Designing an antibody against bacterial ferredoxin-1

Ferredoxin-1, a small bacterial iron-sulfur protein, presents a surface on which acidic side chains crowd around a few nonpolar ones. Carboxylates and exposed backbone groups are comfortable in water, and a binder that covers them has to make up for the water it displaces. The chemical problem is to decide where to offer a charge, where a hydrogen bond and where simply a close fit.

The target sequence is: MARKFYVDQDECIACESCVEIAPGAFAMDPEIEKAYVKDVEGASQEEVEEAMDTCPVQCIHWEDE

The starting antibody Fv is: VH: QVQLVQSGAEVKKPGASVKLSCKASGYTSTRAFDHWVRQAPGQSLEWLGWINLRYGYTQYSQKFQDRVTITRDTSARTSYMELSSLRSGDTAVYFCAREPITRRRYGIQYWGKGTLVTVSS VL: DIQMTQSPDSLAVSLGERATINCKSSQSLLGRYRRRNYLAWYQQKPGQPPKVLIYWGSNRFSGVPDRFSASGSGTDFTLTISSLQAADVAVYYCHQNLQMPPTFGQGTKVEIK

The predicted pose of the binder on its target:
């Protein structure tokens, strides 16, 4: 099973960097204007880690931490 | 090419508020953060807060969060910073600065020329 | 908040000589996955806004002259001007954007001796 991760939407400031880095895993929710994980298998671990590092508020997390 | 045009100098009395504006000219995208940073005479740079130009989300420095409000008008490609309850220690040049949203965080690339706010009795 | 401390506070250097500016952060500026240091260097000439010179600890922005170089990792960083020119008279700031709020060093004033 792919390792699960999520966006803390309370902290998300909608920079969209995660969507640009890993468009297969992240998308913007048009109703709340925040990022979310659409597919945990939609990006490599390297891409997910890059999105985590790039987030200016560090709001993307692995569920198992 | 991209210029950030800031509103003019302000002279205020203690206890007043000031609202400064920052308008982008030339080709610009709303996929950016506007930072507001001040510099008191002879002092370092001090970050006040930022705003996501497209969505309007803000964060503020804890030191200023009770007194600063940053807003934007996307149709005018303009951000605003309002500082209330002014005191003499707020005398500074206030910069707006634009950080484009990209896959990478390169730092703050575009700076306005700054607006001098003088607070005196 | 991550504190940024520069040394020296001011520096006088003869034209054509090397200027060295140090910056120390109170916490490591390496990202969680150790891909890059979230440290930038800014130049502020008299009467002007800051201008970014270096990102990620050591990378020059396009258009920044080769005489500017930077190194360091973690908590200790250095900006070097290999051959000082008159145009380099400015205050130089290090800046971190790893952790909110982003913070600046107190600045290092570089003058011609």
């Amino acid at each position: 099973m792919a390792r699960k991760f999520y966006v803390d939407q309370d902290e998300c400031i909608a920079c969209e960097s995660c969507v640009e880095i890993a468009p297969g895993a992240f998308a913007m929710d048009p109703e709340i204007e925040k990022a979310y994980v659409k597919d945990v298998e939609g990006a490599s671990q390297e891409e997910v880690e890059e999105a985590m590092d790039t987030c200016p508020v560090q709001c993307i997390h692995w569920e198992d931490e | 090419q991209v210029q950030l045009v800031q509103s003019g100098a302000e002279v205020k009395k203690p206890g007043a508020s000031v609202k400064l504006s920052c308008k982008a000219s030339g080709y610009t995208s709303t996929r950016a953060f506007d930072h507001w940073v001040r510099q008191a005479p002879g002092q370092s740079l001090e970050w006040l807060g930022w705003i996501n130009l497209r969505y309007g989300y803000t964060q503020y420095s804890q030191k200023f969060q009770d007194r600063v409000t940053i807003t934007r008008d996307t149709s005018a490609r303009t951000s605003y910073m309002e500082l209330s309850s002014l005191r003499s220690g707020d005398t500074a040049v206030y910069f707006c600065a634009r950080e484009p949203i990209t896959r990478r965080r390169y730092g703050i690339q575009y700076w306005g020329k700054g607006t001098l706010v003088t607070v005196s009795s | 908040d991550i504190q940024m401390t520069q040394s020296p506070d001011s520096l006088a250097v003869s034209l054509g000589e090397r200027a060295t500016i140090n910056c120390k952060s109170s916490q490591s500026l390496l990202g969680r996955y150790r891909r890059r240091n979230y440290l930038a260097w800014y130049q502020q000439k008299p009467g002007q806004p800051p201008k970014v010179l270096i990102y990620w600890g050591s990378n020059r922005f396009s258009g920044v002259p080769d005489r500017f170089s930077a190194s360091g990792s973690g908590t200790d960083f250095t900006l070097t001007i290999s051959s000082l020119q008159a145009a380099d008279v400015a205050v130089y700031y290090c800046h971190q954007n790893l952790q909110m709020p982003p913070t600046f060093g107190q600045g290092t004033k570089v003058e011609i001796k």

Antibody residues carry the prefix H: for the heavy chain or L: for the light chain, and residues without a prefix belong to the target. Numbering runs sequentially along each chain and follows no antibody scheme. All structures and outcomes here come from computation, and none from experiment. Each round makes a substitution in the working design, meaning the best design so far.

Round 1 makes H:F33L in the first heavy-chain loop, where the phenylalanine rests against I13 and C15. Compared with the working design, H:F33L is predicted to leave binding about the same, and it is not kept. Leucine holds on to I13 but loses C15, which suggests that a smaller nonpolar side chain can do the essential work here.

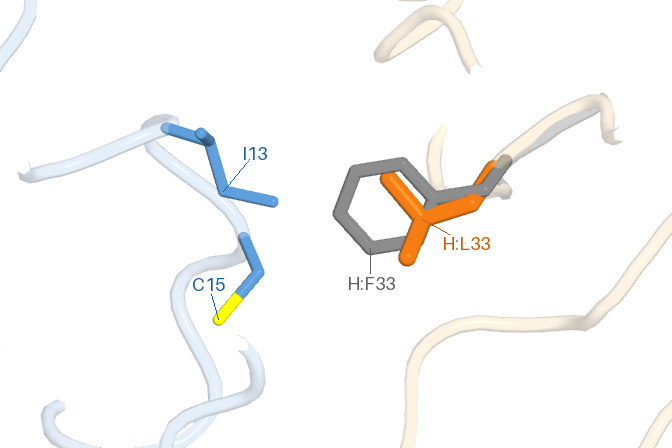
The H:F33L site is shown with the old side chain in gray, the new one in orange and target residues I13 and C15 in blue. Here and below, any dashes link polar atoms that lie close in one sampled model; the text goes by what most predictions agree on, which may be fewer bonds.

Round 2 makes L:R32H in the first light-chain loop, replacing an arginine that forms a salt bridge with E65. The variant is modelled as neither stronger nor weaker than the working design, so arginine stays. The salt bridge goes, while the histidine backbone bonds to D53 and neighboring L:Y33 picks up a hydrogen bond to E65. The loop appears able to trade one polar contact for another.

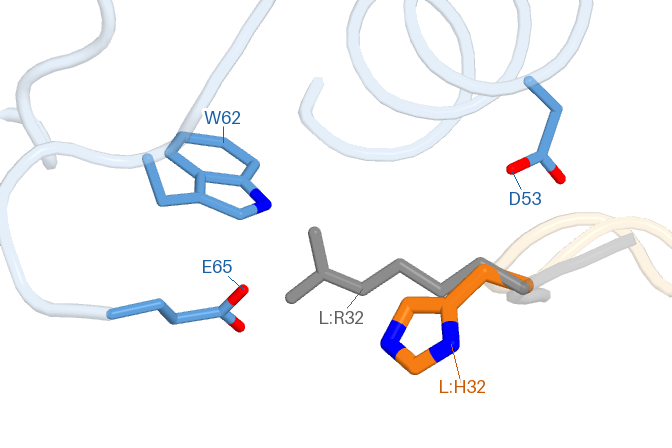
L:R32H is shown with target residues D53, W62 and E65.

Round 3 moves next door with L:Y33H. The tyrosine lies against E49, M52 and D53 and hydrogen-bonds to W62. With this substitution, the antibody is expected to bind about equally well, and the working design is unchanged. Histidine preserves the packing and bonds to D53 instead of W62, while salt bridges shift elsewhere in the loop. Gains and losses probably cancel.

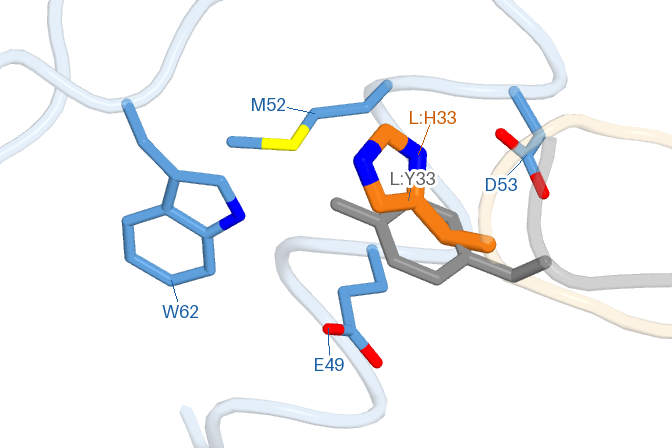
L:Y33H is shown with target residues E49, M52, D53 and W62.

Round 4 makes L:R34T in the same loop, where the arginine has no steady contact with the target. It would seem that L:R34T raises predicted affinity, and it joins the working design. Threonine settles against E50 and D53, hydrogen-bonding to D53 through both its side chain and its backbone. A short hydroxyl-bearing residue that fits may be worth more than a flexible positive charge with no partner, even on an acidic surface.

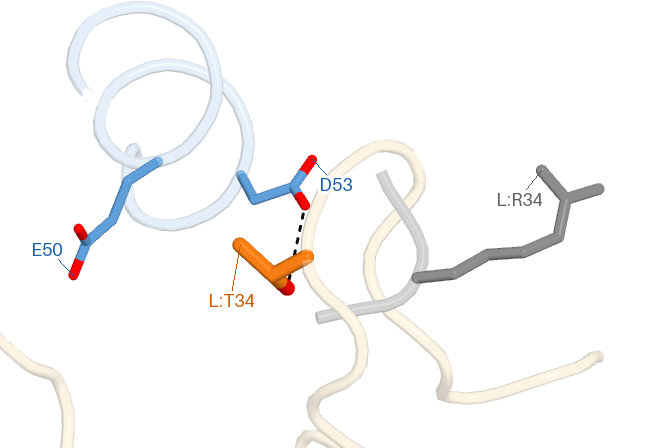
L:R34T is shown with target residues E50 and D53, the old binder overlaid on the new pose.

Round 5 makes H:R54Y in the second heavy-chain loop, where the arginine forms a salt bridge with E16. Against the working design, H:R54Y is predicted to give a poorer binder, and it is dropped. Tyrosine finds no lasting contact, so the likely cost is a charge pair lost with nothing in its place.

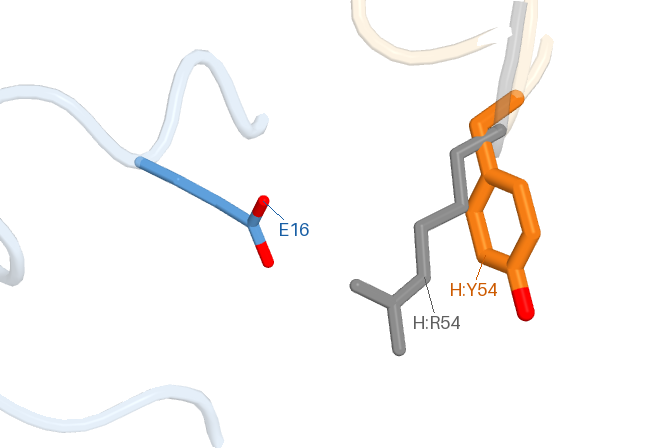
H:R54Y is shown with target residue E16.

Round 6 makes H:T102G in the third heavy-chain loop, where the threonine hydrogen-bonds to S17 through its backbone. The variant is computed to be the stronger binder and becomes the working design. Glycine keeps the S17 bond, while H:R31 gains a bond to the C15 backbone and H:F33 reaches P56. Removing the branched side chain may let the surrounding loops settle more comfortably onto the target.

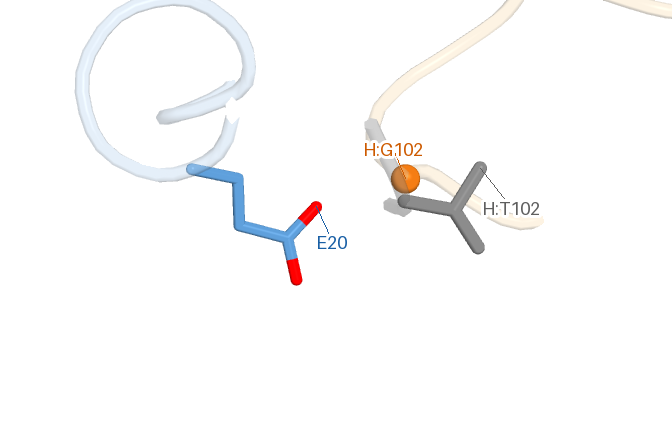
H:T102G is shown with target residue E20.

Round 7 makes H:R105M further along that loop, where the arginine leans on P56. With methionine there, the antibody is expected to bind far worse, so arginine stays. Methionine has no steady contact, the contacts gained in the previous round disappear, and H:Y55 loses its hydrogen bond to E16. The arginine may help seat the heavy chain, and its charge may favor the acidic surface even without a salt bridge.

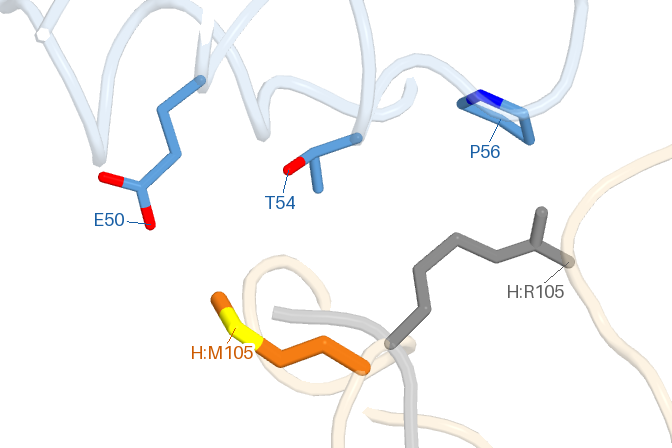
H:R105M is shown with target residues E50, T54 and P56.

Round 8 makes H:R31A in the first heavy-chain loop. This arginine forms salt bridges with E16 and E20 and bonds to the C15 backbone. It would seem that H:R31A lowers predicted affinity, and it is set aside. Alanine makes no stable contact. The third heavy-chain loop finds new backbone hydrogen bonds, but these apparently cannot replace the charge pairing.

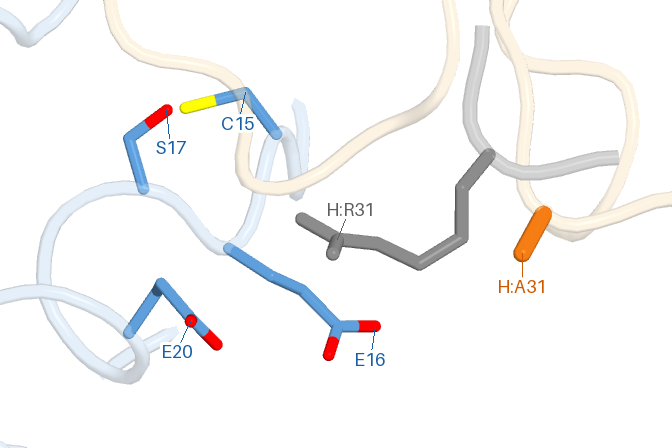
H:R31A is shown with target residues C15, E16, S17 and E20.

Round 9 makes H:Y55L in the second heavy-chain loop. The tyrosine sits against A14, E16, M28 and E33 and hydrogen-bonds to E16. Relative to the working design, H:Y55L is predicted to give a much poorer binder and is not kept. Leucine touches only E33. Nonpolar character alone seems insufficient where a tyrosine supplies reach, a flat face and a hydroxyl.

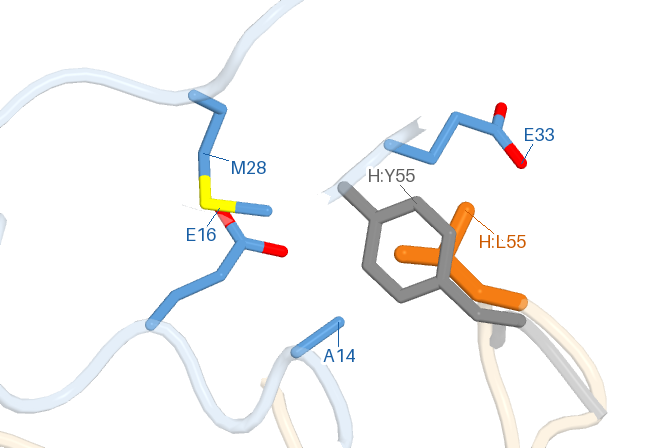
H:Y55L is shown with target residues A14, E16, M28 and E33.

Round 10 makes L:Y38W in the first light-chain loop, where the tyrosine now only grazes D53 and T54. The variant is modelled as the stronger binder and is carried forward. Tryptophan rests against T54, and H:R105 gains a hydrogen bond to the T54 backbone. The larger ring probably fills a loose part of the interface, enough to outweigh the loss of the contacts from H:R31 to C15 and from H:F33 to P56.

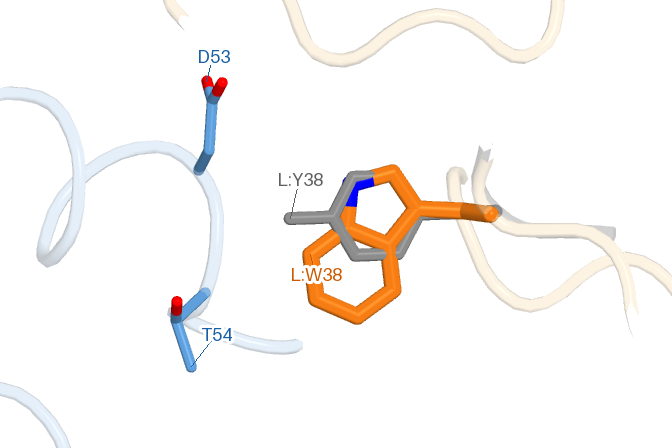
L:Y38W is shown with target residues D53 and T54.

Round 11 makes H:R103N in the third heavy-chain loop. The arginine lies along E20 and I21 and shares hydrogen bonds with E20. If this substitution is made, the antibody is expected to bind worse, so the working design stands. Asparagine holds no steady contact, and the bonds from H:G102 to S17 and from H:Y55 to E16 also go. The long side chain likely anchors this stretch of the loop.

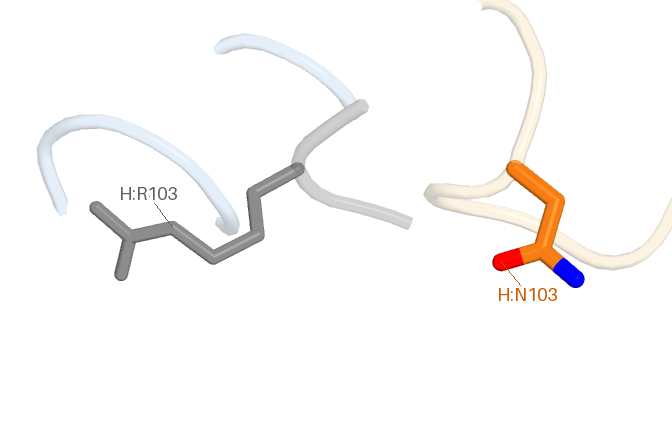
H:R103N is shown with the old binder overlaid on the new pose and no target residue near enough to draw.

Round 12 makes L:R32K. In the working design, this arginine pairs with E65 and bonds to D53 through its backbone. It would seem that L:R32K leaves predicted affinity about where it was, and it is not adopted. Lysine reproduces both interactions. Together with the histidine result, this suggests that the position has no special need for arginine.

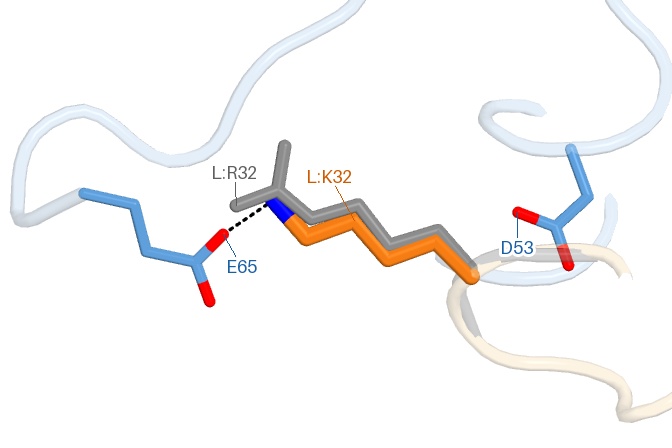
L:R32K is shown with target residues D53 and E65.

Round 13 makes H:Y55N, replacing the tyrosine that bonds to E16 and also contacts A14, M28 and E33. Against the working design, H:Y55N is predicted to give a poorer binder and is discarded. Asparagine merely brushes I13, A14 and E33. Its amide can form hydrogen bonds, but the side chain is probably too short to deliver one where the tyrosine does.

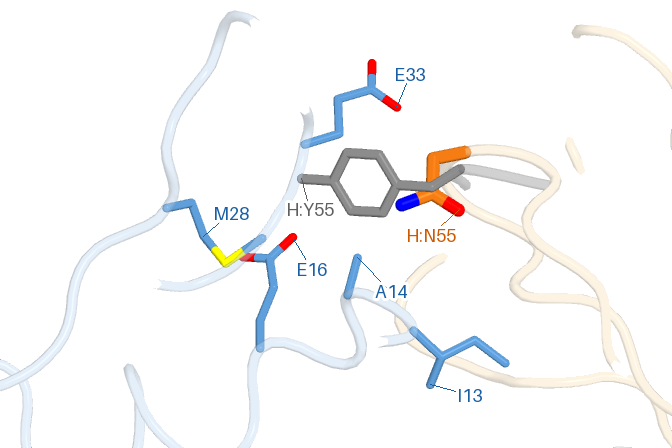
H:Y55N is shown with target residues I13, A14, E16, M28 and E33.

Round 14 makes H:N52Y in the second heavy-chain loop, where the asparagine hydrogen-bonds to the backbone of I13 and A14. The variant is computed to be the weaker binder, so asparagine stays. The new tyrosine touches A14 and C15 and bonds to E16 and the C15 backbone. However, the original backbone bonds are gone, and H:Y55 loses its E16 bond and its M28 contact. The new contacts seem to displace better ones.

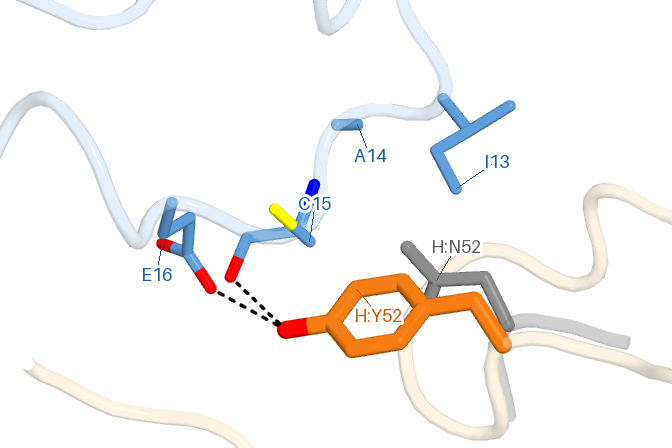
H:N52Y is shown with target residues I13, A14, C15 and E16.

Round 15 makes H:F33W at the phenylalanine that meets I13 and C15. With tryptophan there, the antibody is expected to bind worse, and the substitution is left out. Tryptophan keeps only I13, but so does leucine at no apparent cost, so losing C15 is an unlikely explanation. More plausibly, the extra bulk disturbs the fit nearby, since H:Y55 loses its bond to E16 and H:R105 its bond to T54.

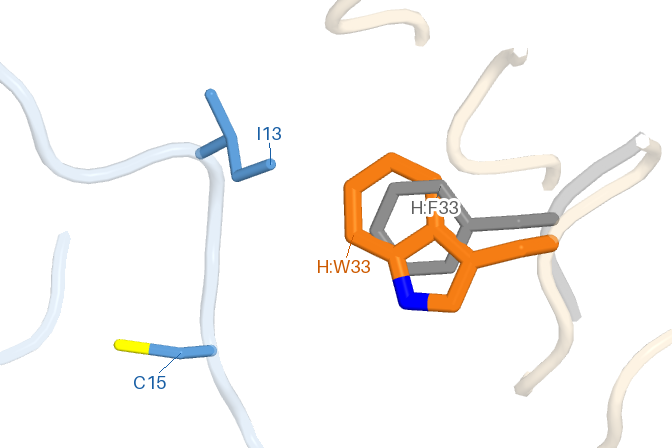
H:F33W is shown with target residues I13 and C15.

Round 16 makes H:Y55S, again at the tyrosine that spans A14, E16, M28 and E33. It would seem that H:Y55S leaves predicted affinity far lower, and tyrosine is retained. Serine only skims I13, A14 and E33, and H:Y57 loses its bond to the E33 backbone. A hydroxyl appears to be of little use here without the ring that positions it.

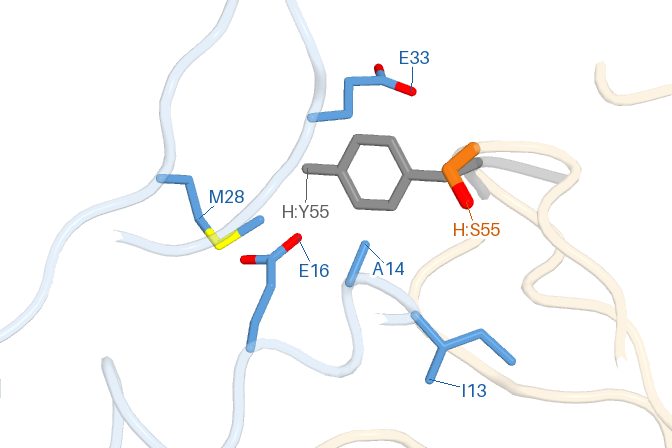
H:Y55S is shown with target residues I13, A14, E16, M28 and E33.

The best design overall is L:R34T+H:T102G+L:Y38W. It is predicted to bind far better than the starting antibody, and its interface is modelled with confidence.

Its sequence is: VH: QVQLVQSGAEVKKPGASVKLSCKASGYTSTRAFDHWVRQAPGQSLEWLGWINLRYGYTQYSQKFQDRVTITRDTSARTSYMELSSLRSGDTAVYFCAREPIGRRRYGIQYWGKGTLVTVSS VL: DIQMTQSPDSLAVSLGERATINCKSSQSLLGRYTRRNWLAWYQQKPGQPPKVLIYWGSNRFSGVPDRFSASGSGTDFTLTISSLQAADVAVYYCHQNLQMPPTFGQGTKVEIK

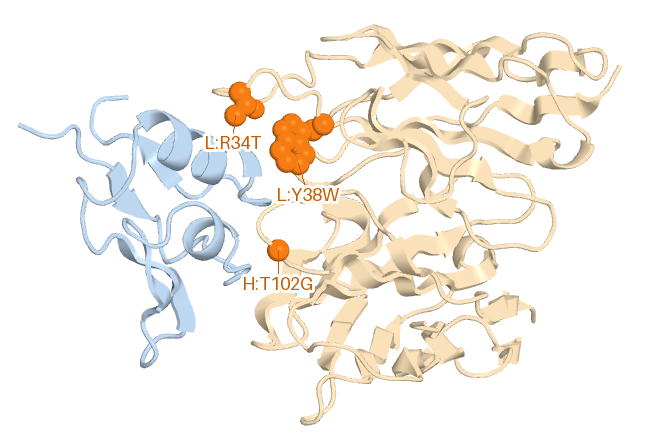
The whole final complex is shown with the target in pale blue, the binder in pale orange and the side chains that differ from the start as orange spheres.

The predictions favor a binder that puts positive charge where it has something to hold. H:R31 pairs with E16 and E20, H:R54 pairs with E16, H:R103 lies along E20 and I21, and H:R105 meets T54 and P56. The uncharged replacement tried at each lowers predicted affinity. The patch around I13 and A14 favors a small hydrogen-bonding side chain at H:N52, a moderately sized nonpolar one at H:F33 and especially tyrosine at H:Y55, where leucine, asparagine and serine all fall short. H:W50 and H:Y57 also cover this patch, and L:R36 pairs with E50, although no round tests them.

Elsewhere, the predictions favor close fit: a short polar residue at L:T34 to bond with D53, a broad aromatic ring at L:W38 against T54, and glycine at H:G102, where the backbone makes the contact. L:R32 and L:Y33 tolerate the substitutions tried. The things to avoid are removing the engaged heavy-chain arginines, giving up the ring at H:Y55, adding bulk at H:F33 or H:N52, and assuming that every arginine helps just because the target is acidic.